Antibody substitutions against isoleucine--tRNA ligase

The target was isoleucine--tRNA ligase from Nitrolancea hollandica, possibly a single domain of it: MLVEIKSRPGYSVAEDRDFIVALDLTITPELHLEGLARDFVRGVQDARKNAGLKIEDTITTVYQVTGEAAEAIERFSEYIKAETLSVDLRPGTPGDGMHVEQVKVGKYPVAIGIQVTGKPKETD

The starting Fv, numbered sequentially along each chain: VH: EVKLEESGGGLVQPGGSMKLSCVASGFDFSLFTINWVRQSPEKGLEWVAEIMTLTPNSVTYYAESVKGRFTISSDKSKRSVYLQMNNLRAEDTGIYFCSLFDDYFVYWGQGTLVTVSS VL: QAVVTQESALTTSPGETVTLTCRSSTGAVTYGNYPNWVQEKPDHLFTGLIGGTSNRNPGVPARFSGSLIGDKAALTITGAQTDDEAIYFCALYYGDRYVFGGGTKLTVL

Predicted starting complex, target first:
Amino acid sequence: MLVEIKSRPGYSVAEDRDFIVALDLTITPELHLEGLARDFVRGVQDARKNAGLKIEDTITTVYQVTGEAAEAIERFSEYIKAETLSVDLRPGTPGDGMHVEQVKVGKYPVAIGIQVTGKPKETD
Amino acid sequence: EVKLEESGGGLVQPGGSMKLSCVASGFDFSLFTINWVRQSPEKGLEWVAEIMTLTPNSVTYYAESVKGRFTISSDKSKRSVYLQMNNLRAEDTGIYFCSLFDDYFVYWGQGTLVTVSS
Amino acid sequence: QAVVTQESALTTSPGETVTLTCRSSTGAVTYGNYPNWVQEKPDHLFTGLIGGTSNRNPGVPARFSGSLIGDKAALTITGAQTDDEAIYFCALYYGDRYVFGGGTKLTVL
């Protein structure tokens, strides 16, 4: 795999444009946003650990953020939910009773609040 | 329309203190990122400090040259951001701008002059 | 310690395309450096042009565009006008701080 310093749709700095595109490791706008989503997932996973949650616990996740970090979380929301076991993932101010941490997503600090969801009790 | 208006500049002696204010309007002030940037003939443009609002506490960053001497803060009810400058030095002389640095928007105020001189 | 480098001066003519560049001493400029471009005109009048590599501010003419070219951030003026004569600064983000370049003086003759 060839590492390439720059790539944009419609731009090329090499004579073998088609070849470079096929081997290009250049971060595109979409790959950049995906990277931000992975940063957020890592932050929530760390918050789960710091809050002492079990691996199988499901959570409600509330986040406060601006800029492209908000776009990344929204666009990749299904991925984030799956990777963090968030049954609910929504913007807002983390509320009382949540475990609250700050994480960094790109240049943006993001406040997150997580709370273990209640399981329905088995009933007769 | 976004507007940023700085105030509080003036003449101050080395070792003195000064507080700058930035009043903001024309955007949603519930979450914001405001920077202080200064301009001097010797150093050109120099980023000074940043504040981002978050719950429970806002997040702040400082240039190494001002860390420990300058404090950035905000008051949402007054739509204002402040820069408290202590232990001022001659090299802090310059025009200070508050600026909104968003991924999608970059806005600058008119500037307020700070002169640190004996 | 990061240093951001811009051309000190460039000259163009009305109608021409000119590209200003912004290089980082730490390596290739990426979207994660959030390149910003600002125009300075006399009496310290600063107008924001581009944020986050390529996002044009509202009201900024379409002839201004931002991009990454090679290992640098770039501001391209397609069809330069005499009113574009100004000093142009870029700023790059480095995790907890911004660093400004020295500015490029653009002359339009």

All structures and binding outcomes here were computed, with no experimental measurements behind them.

1. Heavy-chain T to S at position 55, with light-chain Y to V at position 34, was predicted to diminish binding sharply. T55, in CDR-H2, had hydrogen-bonded to target Q64 and touched T93; Y34, in CDR-L1, had hydrogen-bonded to target E68 and lain against K107 and Y108. The mutant could not be placed reliably, leaving the cause unresolved.

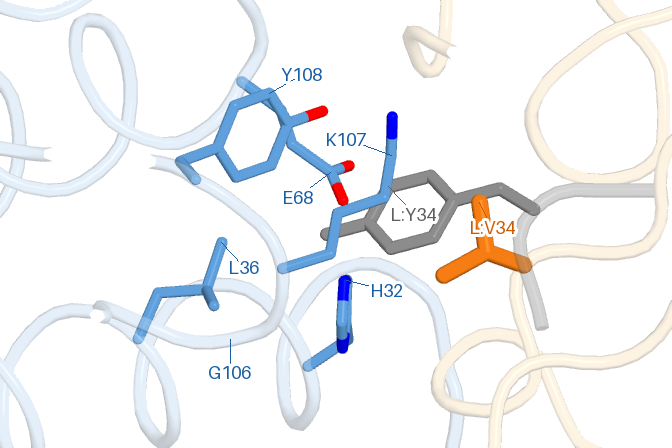
Light-chain Y to V at position 34 near target E68, K107 and Y108, with the old side chain gray, the new orange and target residues blue. In every panel, a dashed line is a polar contact in that particular model; the text follows the consensus of the predictions, so the two can differ.

2. Two heavy-chain substitutions, M to W at position 52 and T to P at position 55, were predicted to boost binding. W52 kept methionine's contact with target P109 but lost Y108. P55 traded the hydrogen bonds to target Q64 for a backbone bond to Q102 and contact with A111. Proline may have stiffened CDR-H2 favorably, though neither change was tested alone. This became the baseline.

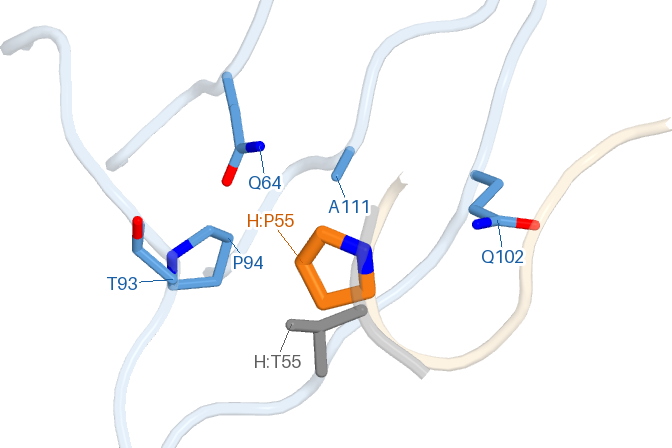
Heavy-chain T to P at position 55, with target Q64, Q102 and A111.

3. Combining heavy-chain D to S at position 102 with light-chain Y to W at position 98 was predicted to diminish binding greatly. Both original residues, in CDR-H3 and CDR-L3 respectively, had only grazed the surface around target K107. Those faint contacts did not explain why no dependable complex emerged.

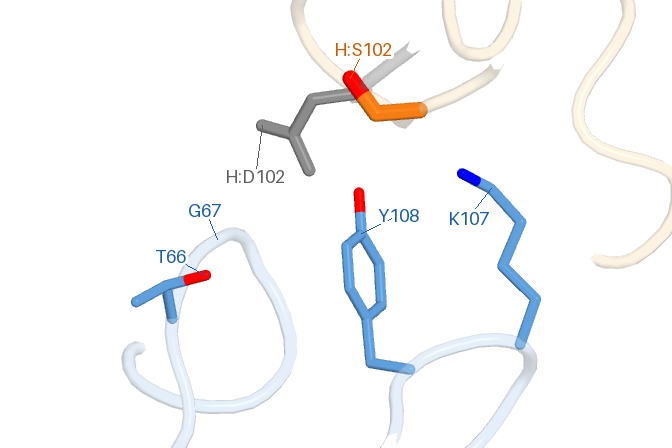
Heavy-chain D to S at position 102, with target T66, G67, K107 and Y108.

4. The same pair, joined by heavy-chain T to G at position 33 and S to D at position 58, was predicted to boost binding. Light-chain W98 now rested against target K107, while heavy-chain S102 stayed peripheral and D103 lost its salt bridge to that lysine. Positions 33 (CDR-H1) and 58 (CDR-H2) made no lasting target contact before or after, so one or both presumably helped indirectly, perhaps through loop shape. All four entered the baseline.

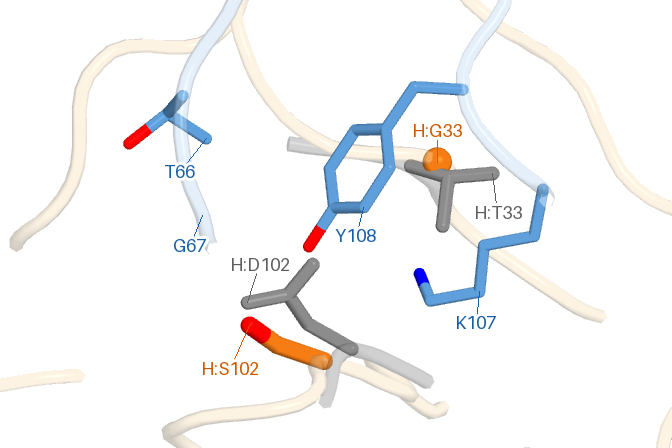
Heavy-chain D to S at position 102 and T to G at position 33, with target T66, G67, K107 and Y108.

5. Heavy-chain L to E at position 31 and P to T at position 55 were together predicted to diminish binding. L31, in CDR-H1, had covered target Q64, V65 and T66; glutamate held only T66, adding a backbone hydrogen bond. T55 lost proline's bond to target Q102 and merely brushed that region. Looser packing at both sites was a plausible cause.

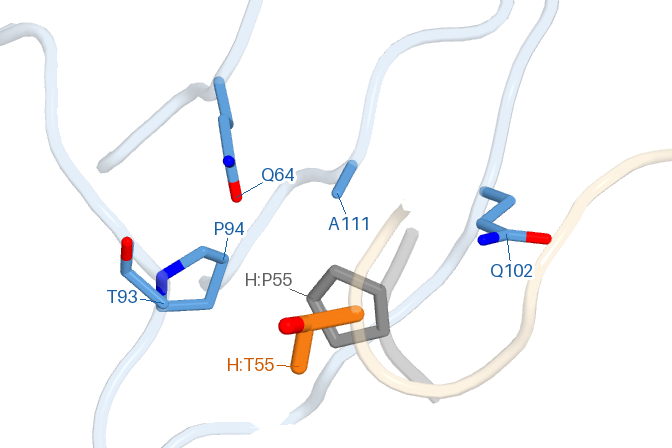
Heavy-chain P to T at position 55, with target Q64, T93, Q102 and A111.

6. With heavy-chain P to Y at position 55 and V to L at position 59, binding was predicted to diminish. Y55 kept the backbone bond to target Q102 but exchanged Q64 and A111 for T93, while L59 added Q102 to valine's contact with P109. Heavy-chain S30 and L31 lost target Q64, suggesting that the extra bulk in CDR-H2 unseated the neighboring loop.

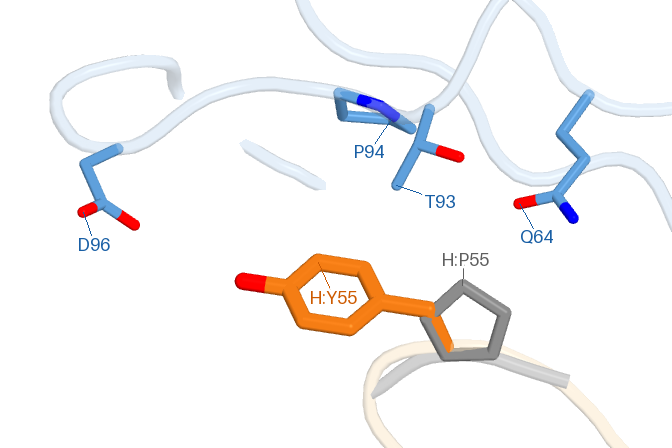
Heavy-chain P to Y at position 55, with target Q64, T93 and P94 and the old binder overlaid on the new pose.

7. This mutant combined heavy-chain P to E at position 56, D to H at position 103 and Y to F at position 104 with light-chain W to E at position 98, and was predicted to diminish binding. The binder shifted, with heavy-chain position 56 moving from target Q102 to Q64. In CDR-H3, H103 touched target H32 instead of hydrogen-bonding to Y108 and the E68 backbone, and F104 lacked the hydroxyl that had bonded to E71. A new salt bridge from light-chain E98 to target K107 apparently did not compensate.

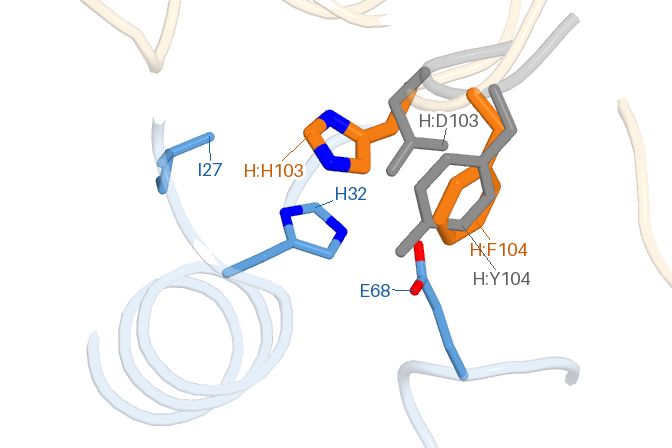
Heavy-chain D to H at position 103 and Y to F at position 104, with target I27, H32 and E68 and the old binder overlaid on the new pose.

8. Heavy-chain L to A at position 31, with P to T at position 55, was predicted to diminish binding markedly. A31 contacted only target T66, and T55 met T93 in place of Q64, Q102 and A111. This differed from mutant 5 only at position 31, so alongside T55, alanine suited the site less than glutamate, perhaps because it covered less surface.

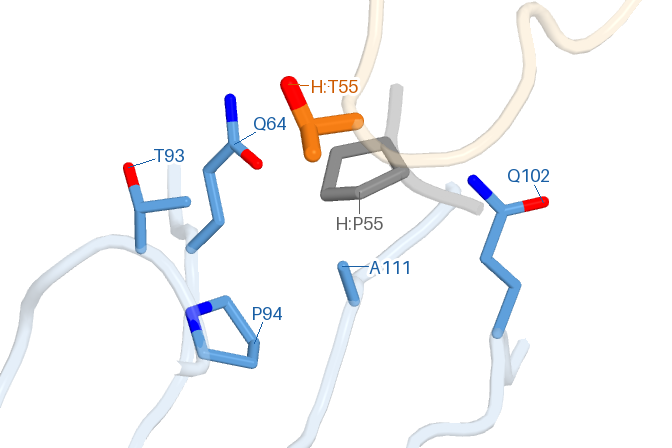
Heavy-chain P to T at position 55, with target Q64, T93, Q102 and A111.

9. Heavy-chain F to Q at position 32 left predicted binding essentially unchanged. The CDR-H1 ring had leaned on target T66, which glutamine scarcely reached, so that contact seemed dispensable. The baseline kept phenylalanine.

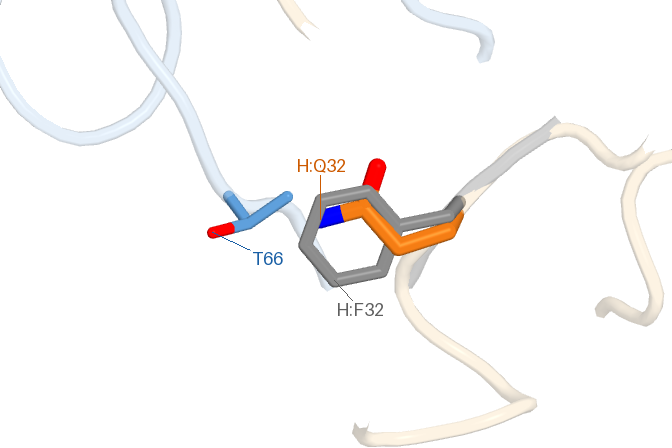
Heavy-chain F to Q at position 32, beside target T66.

10. On its own, light-chain R to Q at position 97 was predicted to boost binding. Neither residue made a persistent target contact from this CDR-L3 site. Elsewhere, heavy-chain E50 gained a salt bridge to target K107, W52 reached T66, and L31 exchanged Q64 and V65 for a backbone bond to T66. Removing positive charge may have eased the approach to target K104 and K107. The baseline took this substitution.

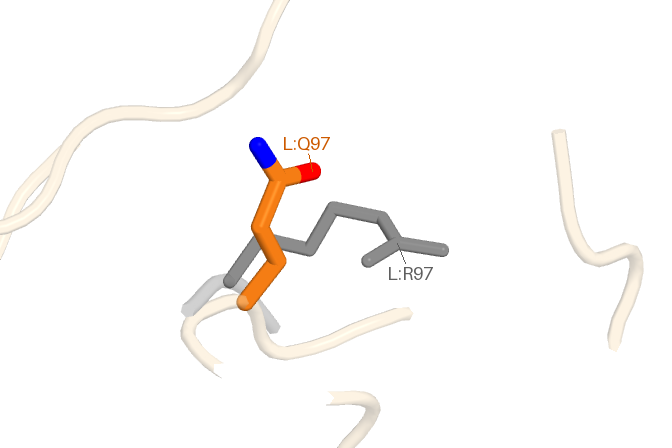
Light-chain R to Q at position 97, with no target residue close enough to draw.

11. Heavy-chain F to M at position 101 and D to T at position 103, plus light-chain Y to V at position 93 and G to F at position 95, were predicted to diminish binding severely. Heavy-chain M101 largely lost the ring's packing against target K107 and Y108, and T103 still bonded to Y108 but no longer to the E68 backbone. In CDR-L3, V93 lost tyrosine's hydrogen bond and packing with target K104, although F95 preserved glycine's backbone bond there. Stripping aromatic cover from both lysines may have been costly.

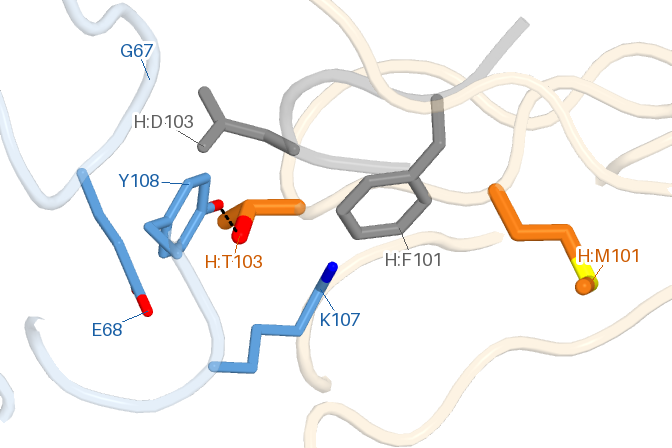
Heavy-chain D to T at position 103 and F to M at position 101, with target G67, E68, K107 and Y108.

12. Binding was predicted to diminish steeply with heavy-chain W to L at position 52 and L to H at position 54, alongside light-chain Y to T at position 31 and Y to K at position 34. The heavy-chain pair had enclosed target P109. Light-chain Y31 had covered target I27, T28, P29 and H32, and Y34 had contacted E68 and G106 to Y108. No trustworthy arrangement was found, possibly because too much nonpolar contact went at once.

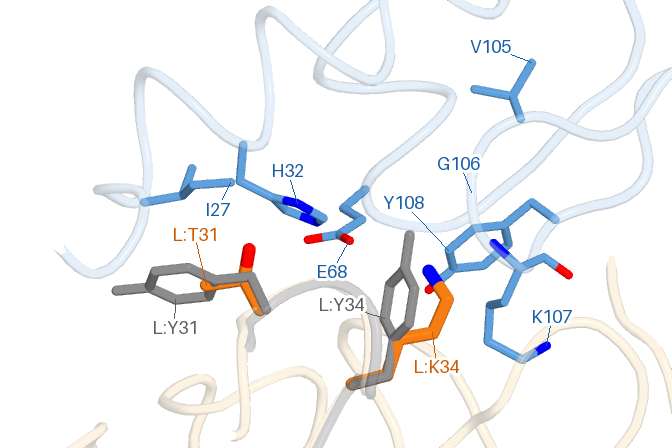
Light-chain Y to K at position 34 and Y to T at position 31, overlaid on the earlier pose with target I27, H32, E68 and K107.

13. Light-chain T to A at position 53 made no appreciable difference to predicted binding. This CDR-L2 position had no stable target contact with either side chain, and the baseline stood.

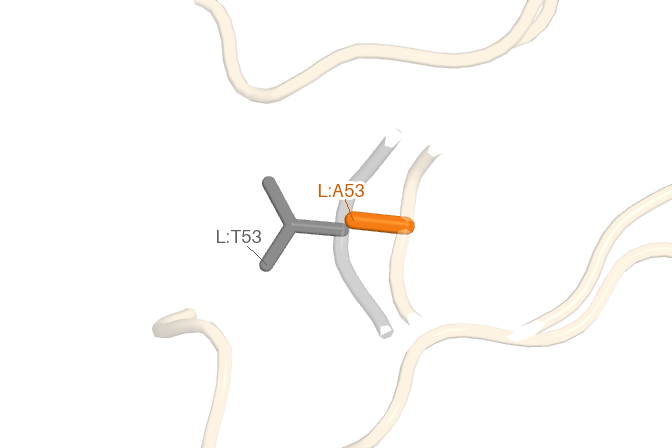
Light-chain T to A at position 53, with no target residue within drawing range.

14. Heavy-chain V to Q at position 106, paired with light-chain N to K at position 55, was predicted to boost binding. Neither original residue had engaged the target steadily, nor did Q106 in CDR-H3. K55, however, reached from CDR-L2 to form a salt bridge with target E71. That charge pairing was the likelier explanation, though it was not isolated. Both joined the baseline.

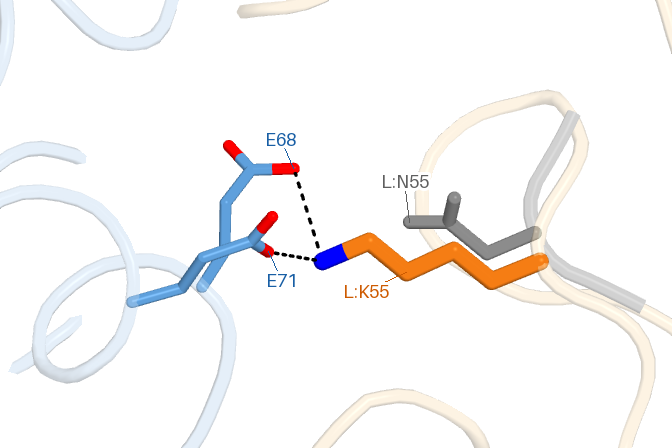
Light-chain N to K at position 55, with target E68 and E71.

15. Heavy-chain P to I at position 55, F to N at position 101 and D to I at position 103, with light-chain Y to F at position 31, left predicted binding about level. I55 kept the backbone bond to target Q102 and lay against T93, P94 and V100, while light-chain F31 retained tyrosine's contacts. N101 lost most of its packing and I103 its hydrogen bonds, but heavy-chain S102 gained bonds to target T66, G67 and K107, perhaps compensating. None was carried forward.

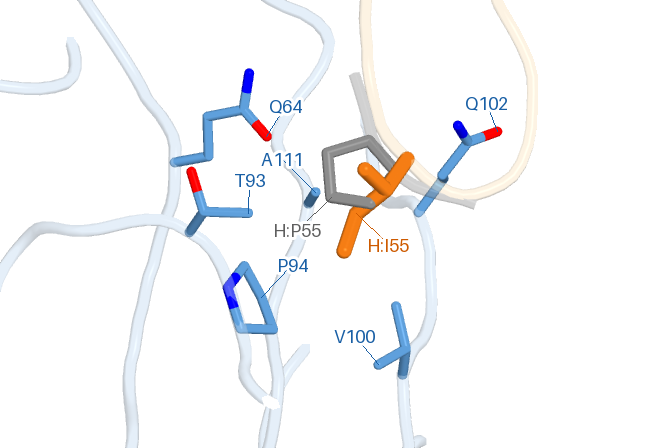
Heavy-chain P to I at position 55, with target T93, P94, V100 and Q102.

16. Light-chain Y to G at position 34 had little effect on predicted binding. Glycine gave up the packing against target E68 and G106 to Y108 and the hydrogen bond to the K107 backbone, and heavy-chain E50 lost its salt bridge. The contacts did not explain this tolerance, which cautioned against blaming mutants 1 and 12 on tyrosine loss alone. The baseline was retained.

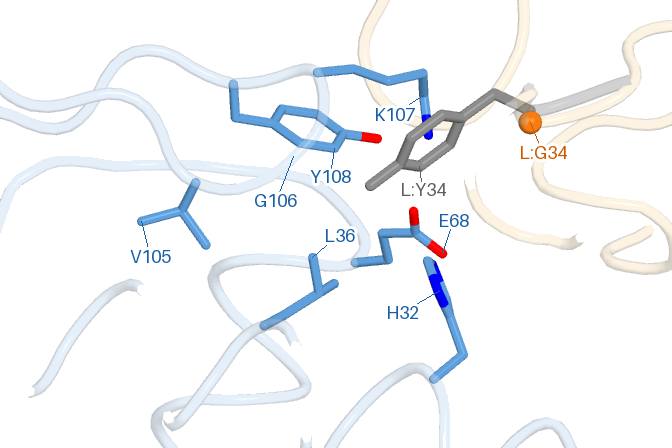
Light-chain Y to G at position 34, with target E68, G106, K107 and Y108.

The best design was mutant 14, predicted to bind far better than the starting Fv and modelled with a confident interface: VH: EVKLEESGGGLVQPGGSMKLSCVASGFDFSLFGINWVRQSPEKGLEWVAEIWTLPPNDVTYYAESVKGRFTISSDKSKRSVYLQMNNLRAEDTGIYFCSLFSDYFQYWGQGTLVTVSS VL: QAVVTQESALTTSPGETVTLTCRSSTGAVTYGNYPNWVQEKPDHLFTGLIGGTSKRNPGVPARFSGSLIGDKAALTITGAQTDDEAIYFCALYYGDQWVFGGGTKLTVL

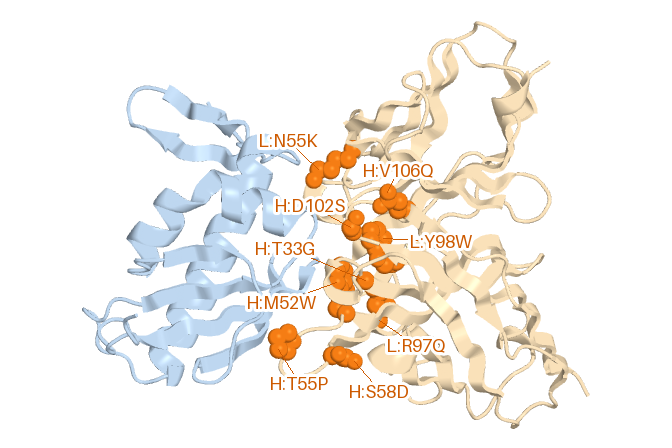
The final complex, with the target pale blue, the binder pale orange and side chains that differ from the start as orange spheres.

Against this target, the predictions favored nonpolar CDR-H2 side chains, heavy-chain W52, L54 and P55, over the strand residues P109 to A111, with backbone hydrogen bonds to target Q64 and Q102. Isoleucine at heavy-chain position 55 was tolerated in combination, whereas mutants introducing serine, threonine or tyrosine there fell behind.

Target K104, K107 and Y108 suited aromatic cover from heavy-chain F101 and light-chain Y93 and W98, with heavy-chain E50 as a countercharge and neutral glutamine preferred to arginine at light-chain position 97. Light-chain K55 complemented target E71, and a ring at light-chain position 31 covered the surface around target P29 and H32.

The predictions argued against shrinking heavy-chain L31 alongside a threonine at position 55, or replacing several aromatic contacts together without compensating bonds. The rings at heavy-chain position 32 and light-chain position 34 were each dispensable, and most other preferences rested on combined substitutions.